# Shaping a nanobody against an actinomycete anti-sigma factor

The target, an anti-sigma factor from Actinomycetes (possibly a single domain): MTEHSPAPADIQVVRIDELPTFEVTPGITGRLLPATDLIRAWAYDFAPGTRWPTTDHHVLEERYYVASGEIDDNGTTYPAGTYVVFSPGTSHRPGSTAGGRMIGLSDARDPGEPVTG

The starting nanobody: QVQLVESGGGLVQPGGSLRLSCVASGFTFSPGTKIIVGWFRQAPGKEREGLSLINIDPVGTTSYSDSVKGRFTISRDNAKNTVYLQMNSLKPEDTAVYYCVAYRLTGDISTQYWGQGTQVTVSS

Computed backbone of the complex, before any changes:
């Protein structure tokens, strides 16, 4: 059993723009969103001309919503308002030519920890 | 198993200072890894509030919420696997349980590890 957060309150409300930020790589900013035993959530802001530093391989389901600008992913440009579902076993390395924000959700059972060896 | 243990909480008068520590076990903070550490707090009946984050890399970029900017300072000692929150000019509204969180980035998926919390009470 992997437990990585306290039990949540019944209703959790955050204003994303007021959350502290961290740098994923130069030009991509992340924010921690409330997570539950079922769902992890995150927000990433891409400055123009940026791309995720590595190819991400999805062990379990992931989804994201393009909240502003655009996200370039797997050869397609997704404008704001696009909702994407990635089944387990898929991969991508998202970026943004014009800049954009993605709000993502992933299965909380995804271990997220590197496998040794 | 990764665990984070907060310490340094307590009772302090308004205007006072406290320094919180977060000691990790089960993994090492290494500069240049995909580790971000931060502090959140939660007062009774209120939402959990994010306060500050620090990247565990050679640059060590920090950020702060507007509610604590200028009063709180996050810092690290990677050799001790410890992150600190220096809290100055404390106010009664800073009364809360303070949690350390570590965020390990694997691809675009984050794994969060939370400490048990340490109580800070600001009262006359």
């Amino acid at each position: 059993m992997t437990e990585h957060s306290p039990a949540p309150a019944d209703i959790q409300v955050v204003r994303i723009d007021e959350l502290p930020t961290f740098e994923v790589t130069p030009g991509i900013t992340g924010r921690l969103l409330p997570a539950t035993d079922l769902i992890r959530a995150w927000a990433y802001d891409f400055a123009p001309g940026t791309r995720w530093p590595t190819t991400d391989h999805h062990v379990l389901e992931e989804r994201y919503y393009v909240a502003s600008g655009e996200i370039d992913d797997n050869g397609t440009t997704y404008p704001a308002g696009t909702y994407v579902v990635f089944s387990p076993g898929t991969s991508h390395r998202p970026g943004s030519t014009a800049g954009g924000r993605m709000i993502g959700l992933s299965d909380a059972r995804d271990p997220g920890e590197p496998v040794t060896g | 198993q990764v665990q984070l243990v907060e310490s340094g909480g307590g009772l302090v008068q308004p205007g006072g200072s406290l320094r919180l520590s977060c000691v990790a076990s089960g993994f090492t903070f290494s500069p240049g890894t995909k580790i971000i550490v931060g502090w959140f707090r939660q007062a009774p009946g209120k939402e959990r509030e994010g306060l500050s984050l620090i990247n565990i890399d050679p640059v060590g970029t920090t950020s702060y919420s507007d509610s604590v900017k200028g009063r709180f300072t996050i810092s690290r000692d990677n050799a001790k696997n410890t992150v600190y929150l220096q809290m100055n000019s404390l106010k009664p509204e800073d009364t809360a349980v303070y949690y350390c969180v570590a965020y390990r980035l694997t691809g675009d998926i984050s794994t969060q590890y939370w400490g048990q919390g340490t109580q800070v009470t600001v009262s006359s």

The site includes a target stretch from P20 to V24, the nonpolar L32, an aromatic cluster (W42, Y44, W52) beside acidic D56 and E62, and a loop from D110 to E113. The binder's CDR1 and CDR2 meet the first stretch, while CDR3 reaches the rest. Numbering is sequential along each chain, not by an antibody scheme.

All structures and binding outcomes here come from computation, not experiment. Each step makes substitutions in the best binder so far, called the parent.

## Step 1

Q: Binder N55 hydrogen-bonds to the target backbone at E23, and T106 does so at G112. What does N55I+T106Y do?

A: Predicted affinity is lower, and no reliable pose emerges. Isoleucine cannot make asparagine's side-chain bond, which may contribute.

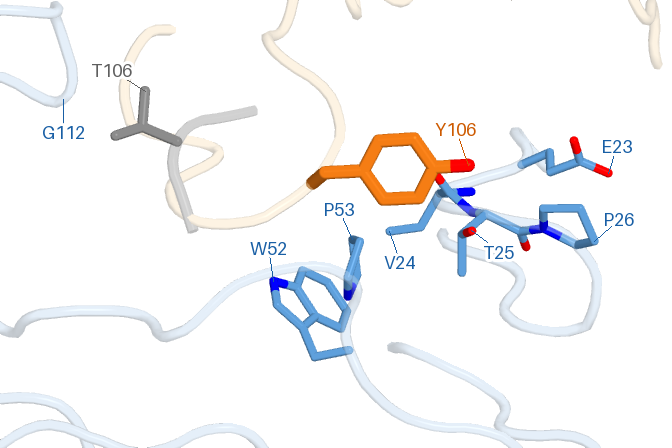
T106Y overlaid on the parent's pose, with the old side chain gray, the new one orange, and target residues including V24, W52 and G112 blue. These views use one predicted model apiece and draw its polar contacts as dashes; the discussion ignores those that don't recur across predictions.

## Step 2

Q: Binder Q112 grazes target H4, L33 and A35, and Y113 grazes E113. How does Q112I+Y113L fare?

A: It is predicted to bind worse. Its placement is uncertain, and the faint original contacts do not explain the loss.

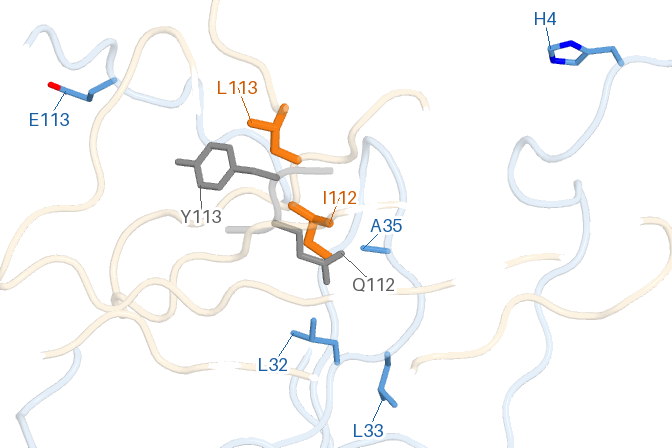
Q112I+Y113L with target H4, L32, L33, A35 and E113.

## Step 3

Q: Binder D108 lies against target W42, Y44 and W52, hydrogen-bonds to H92, and sits near D56 and E62. What follows from D108M?

A: Predicted affinity is far higher, and this becomes the parent. Methionine keeps the backbone bonds to target Y44 and D56 and now packs against H92, P94 and M102. It probably relieves repulsion between acids while filling a largely nonpolar pocket. Binder I109 also gains contact with target W42, and Q112 with L32 and L33.

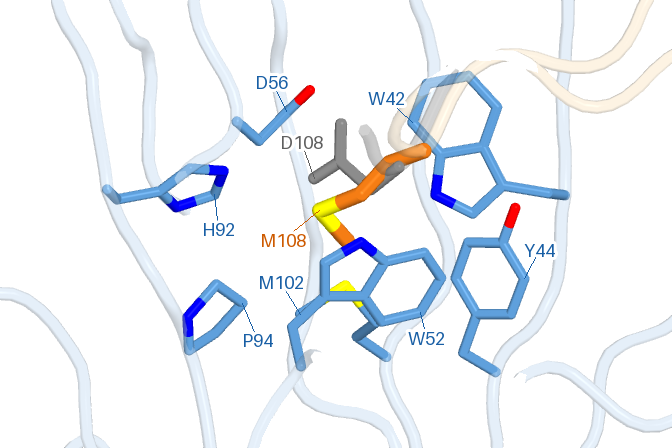
D108M among target W42, Y44, W52, D56, H92, P94 and M102.

## Step 4

Q: Binder T106 rests on target G112 and E113, and S110 on L32. What about T106P+S110R?

A: The pair is predicted to bind far worse, with no dependable pose. Proline may distort CDR3, or a long, charged arginine may fit poorly beside target L32.

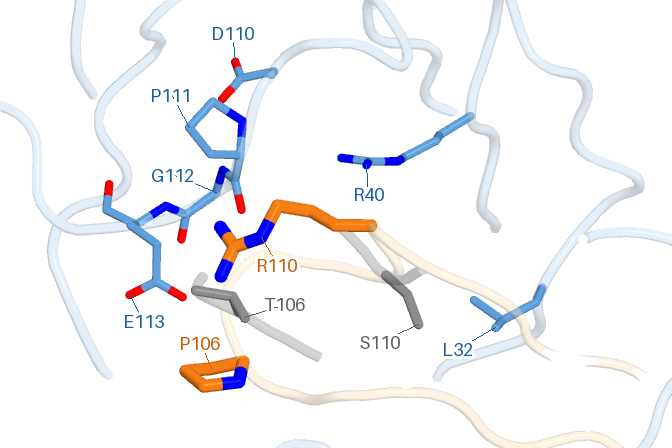
T106P+S110R overlaid on the parent's pose, with target L32, R40, G112 and E113.

## Step 5

Q: Binder I36 sits against target F22. What happens with I36R?

A: Predicted affinity is lower. Arginine still touches F22 and bonds to the target backbone at E23, but binder N55 loses its bond there. The exchange seems to offer little in return for placing a charge at a nonpolar contact.

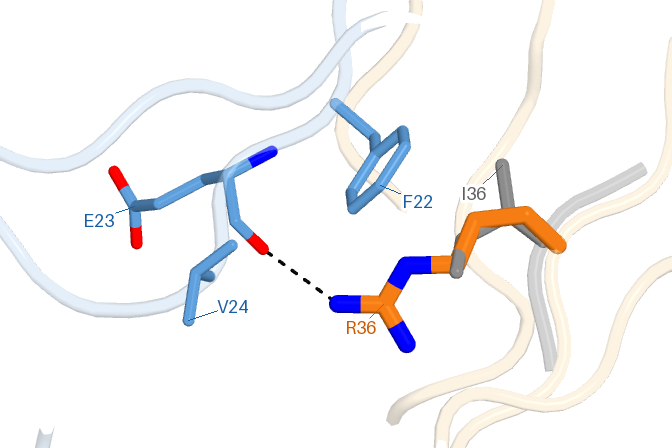
I36R with target F22, E23 and V24.

## Step 6

Q: Binder L53 covers target P20, T21 and F22, while T111 brushes H4 and R40. How does L53Q+T111S compare?

A: It is predicted to bind worse. Q53 bonds to the backbone of target T21 but leaves P20, and S111 makes only faint contact. The pose shifts, and binder N55 and S63 lose their bonds to the target backbone. Leucine's nonpolar surface may help keep CDR2 aligned.

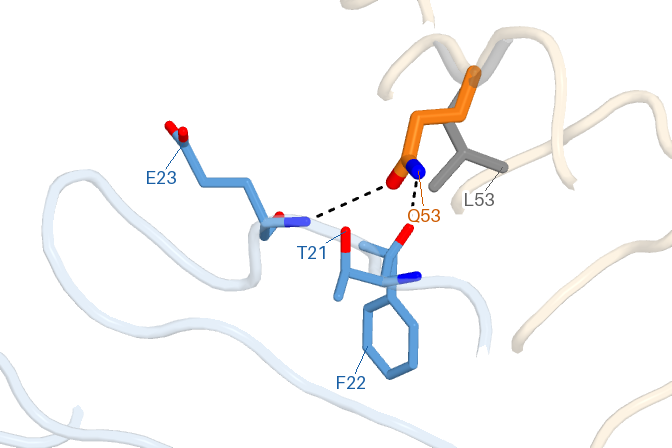
L53Q with target T21, F22 and E23, the parent overlaid on the new pose.

## Step 7

Q: Binder M108 fills the aromatic pocket, I109 contacts target R40, W42, S106 and D110, T111 grazes R40, and Q112 engages L32 and L33. What does M108T+I109N+T111Y+Q112E do?

A: Predicted affinity is much lower. In a shifted pose, T108 hydrogen-bonds to target D56 and E62, and Y111 to D110, but N109 and E112 hardly reach the target. The new bonds apparently cannot repay the lost packing.

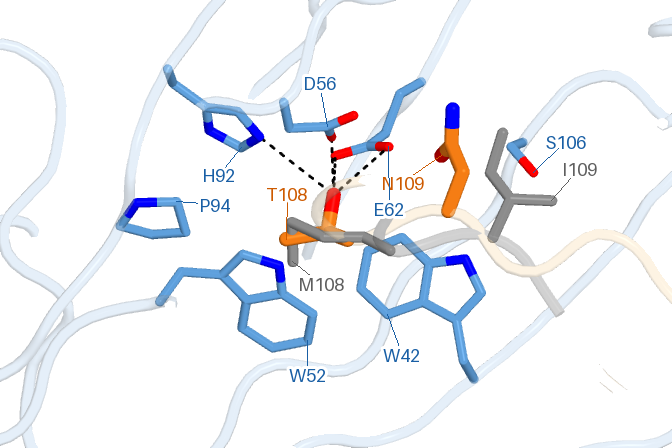
M108T+I109N with target W42, W52, D56, E62 and S106.

## Step 8

Q: Binder I36 touches target F22, T106 meets G112 and E113, G107 skims W52 and D56, and S110 meets L32. What comes of I36V+T106N+G107T+S110Y?

A: The variant is predicted to bind far worse and cannot be placed reliably. Added bulk in CDR3 is a possible cause, though no substitution is isolated.

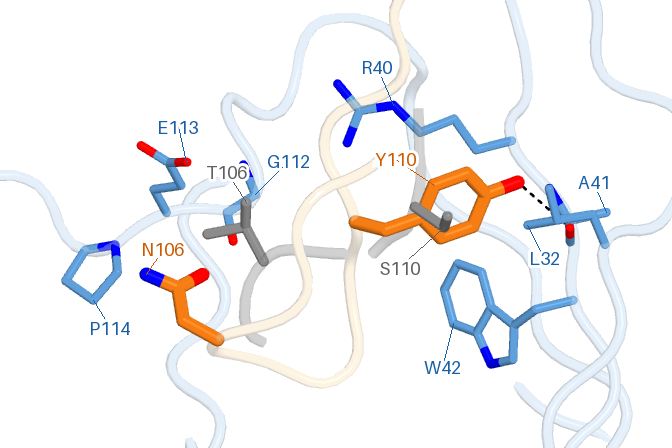
T106N+S110Y with target L32, R40, W42, G112 and E113.

## Step 9

Q: Binder G107 borders the pocket that M108 occupies, Q112 engages target L32 and L33, and Y113 brushes the target's N-terminus. How does G107Y+M108T+Q112Y+Y113H fare?

A: Predicted affinity is far lower, with no trustworthy pose. Shortening residue 108 while enlarging its neighbour plausibly spoils the pocket fit.

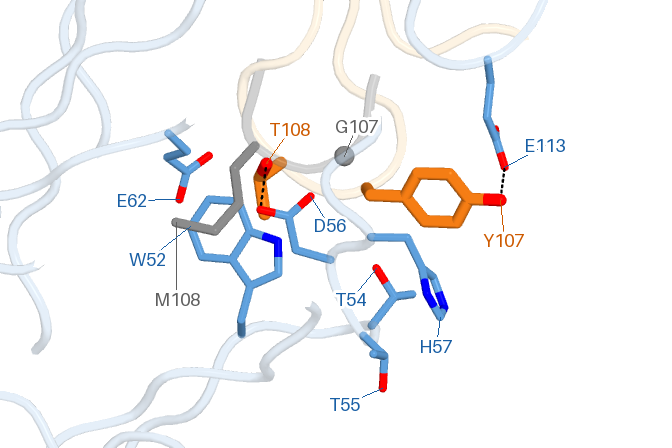
G107Y+M108T with target W52, D56, H57 and E62.

## Step 10

Q: Binder V37 has no steady target contact, Y103 lies on target F22 and L32, T106 meets G112 and E113, and T111 grazes H4 and R40. What about V37M+Y103F+T106V+T111Y?

A: This set is predicted to bind better and is carried forward. Y111 packs against target R40, P111 and G112 and bonds to the backbone of D110 and G112. F103 keeps the old contacts, V106 loosens, and M37 stays off the interface. Y111 may drive the gain, but it is never tested alone and also appears in step 7's loss.

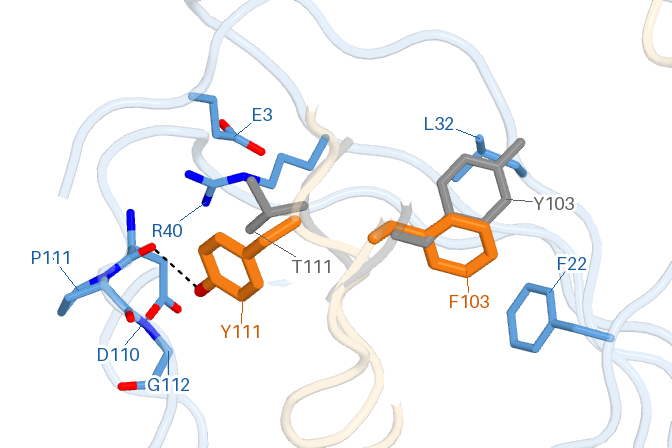
Y103F+T111Y with target F22, L32, R40, D110, P111 and G112.

## Step 11

Q: Binder K34 and L105 touch target V24, K34 also bonding to its backbone, while V101 meets L32 and G107 skims W52 and D56. What does K34N+V101Y+L105M+G107I do?

A: Predicted affinity is much lower, and the pose is unresolved. Every variant replacing G107 fares this way, suggesting that the loop needs glycine's small size or flexibility, although other substitutions always accompany the change.

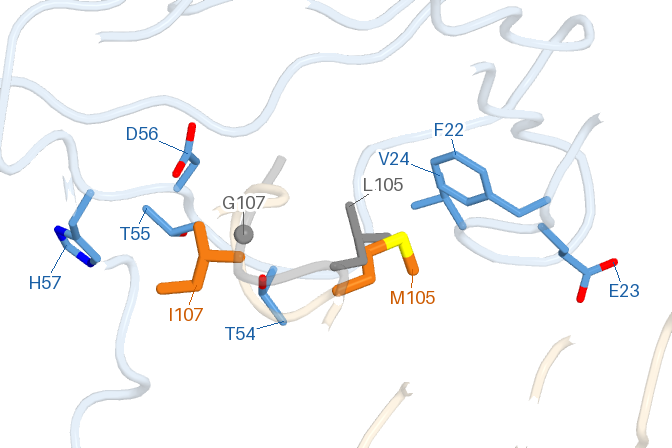
L105M+G107I with target F22, V24, T54 and D56.

## Step 12

Q: With binder K34 and L105 both against target V24, what follows from K34R+L105T?

A: The design is predicted to bind worse. R34 preserves lysine's contacts, whereas T105 touches target F22 instead of V24. Losing leucine's nonpolar reach is the likelier cause.

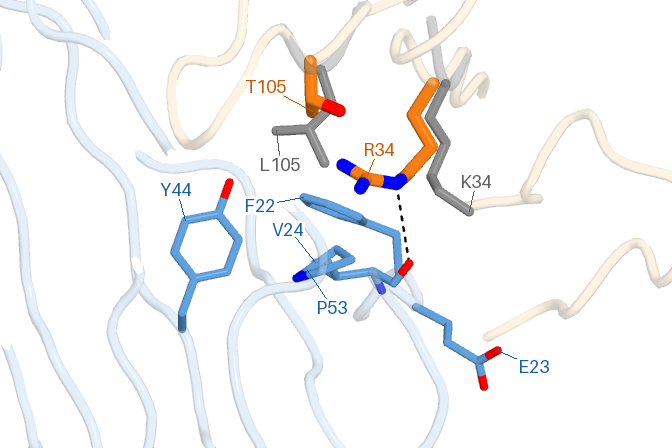
K34R+L105T with target F22, E23 and V24.

## Step 13

Q: Binder L53 spans target P20 to F22, and V106 lightly touches G112 and E113. How does L53W+V106F compare?

A: Predicted affinity is far lower. F106 packs against G112 and E113, but W53 trades target T21 and F22 for L32. Binder V101 loses L32, and L105 moves off V24. The large rings may displace neighbouring contacts.

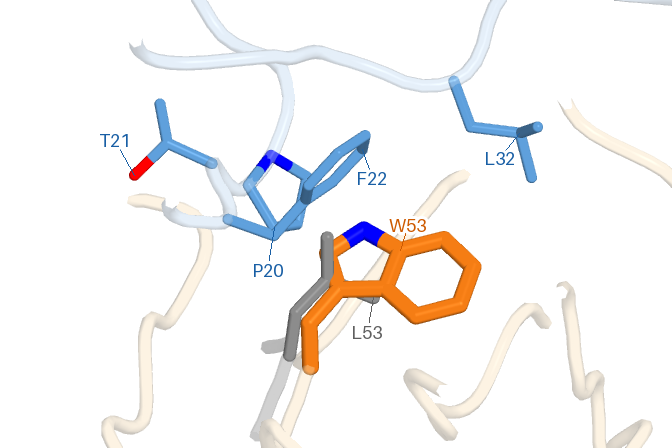
L53W with target P20, T21, F22 and L32.

## Step 14

Q: Binder T33 makes no lasting target contact, and I36 rests on target F22. What happens with T33V+I36V?

A: Predicted affinity is higher, making this the parent. V36 still touches F22 and V33 remains uninvolved, so the contacts do not explain the gain.

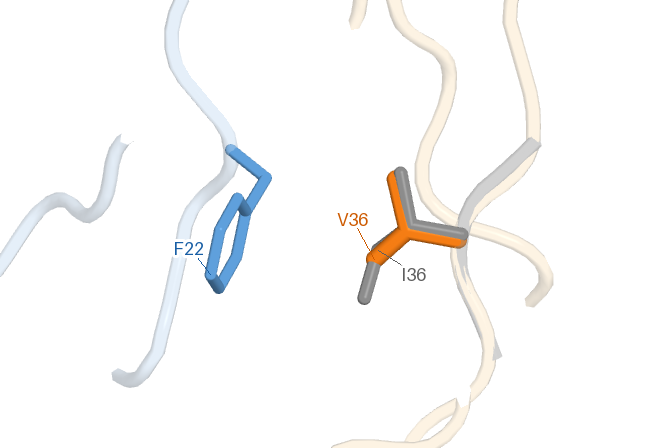
I36V with target F22.

## Step 15

Q: Binder T61 grazes target E23, while Q112 contacts L32 and A35 and bonds to the L33 backbone. What does T61K+Q112L do?

A: Predicted affinity is essentially unchanged, and the parent stays. K61 forms a salt bridge with target E23, and the framework gains contacts at target P6 and A7. However, L112 gives up the backbone bond and V101 leaves target L32, so gains and losses may cancel.

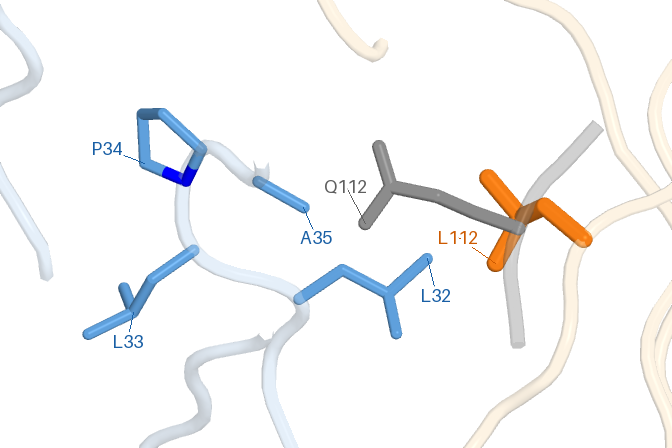
Q112L with target L32, L33, P34 and A35.

## What this target wants

The best design comes from step 14, carries T33V+I36V+V37M+Y103F+T106V+D108M+T111Y, and is predicted to bind far better than the start, with a confidently modelled interface.

Its sequence: QVQLVESGGGLVQPGGSLRLSCVASGFTFSPGVKIVMGWFRQAPGKEREGLSLINIDPVGTTSYSDSVKGRFTISRDNAKNTVYLQMNSLKPEDTAVYYCVAFRLVGMISYQYWGQGTQVTVSS

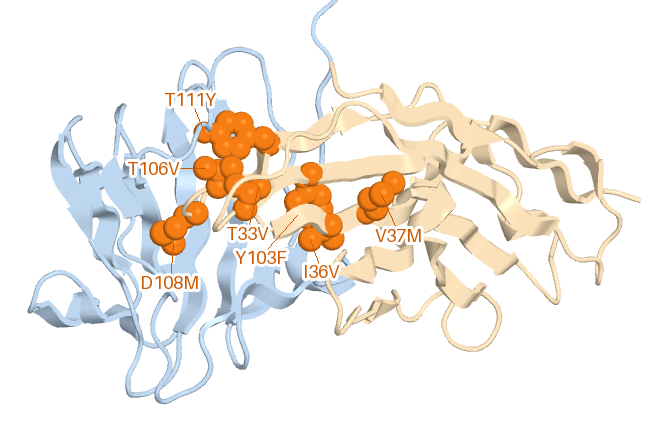
The final complex, with the target pale blue, the binder pale orange, and side chains that differ from the start as orange spheres.

The predictions most clearly favor a flexible, nonpolar methionine at binder position 108, among the target's aromatic rings. With less direct evidence, they favor I109 against target W42, Y111 along the D110 to G112 loop, and Q112 bonding to the L33 backbone.

Around target F22, V24 and L32, they favor nonpolar packing from binder V36, L53, V101, F103 and L105, with polar N55 and S63 bonding to the target backbone.

They disfavor aspartate at 108 and arginine at 36. Combined substitutions also argue against threonine at 108, a polar or oversized residue at 53, and replacing G107. New hydrogen bonds that cost existing packing bring no predicted benefit here.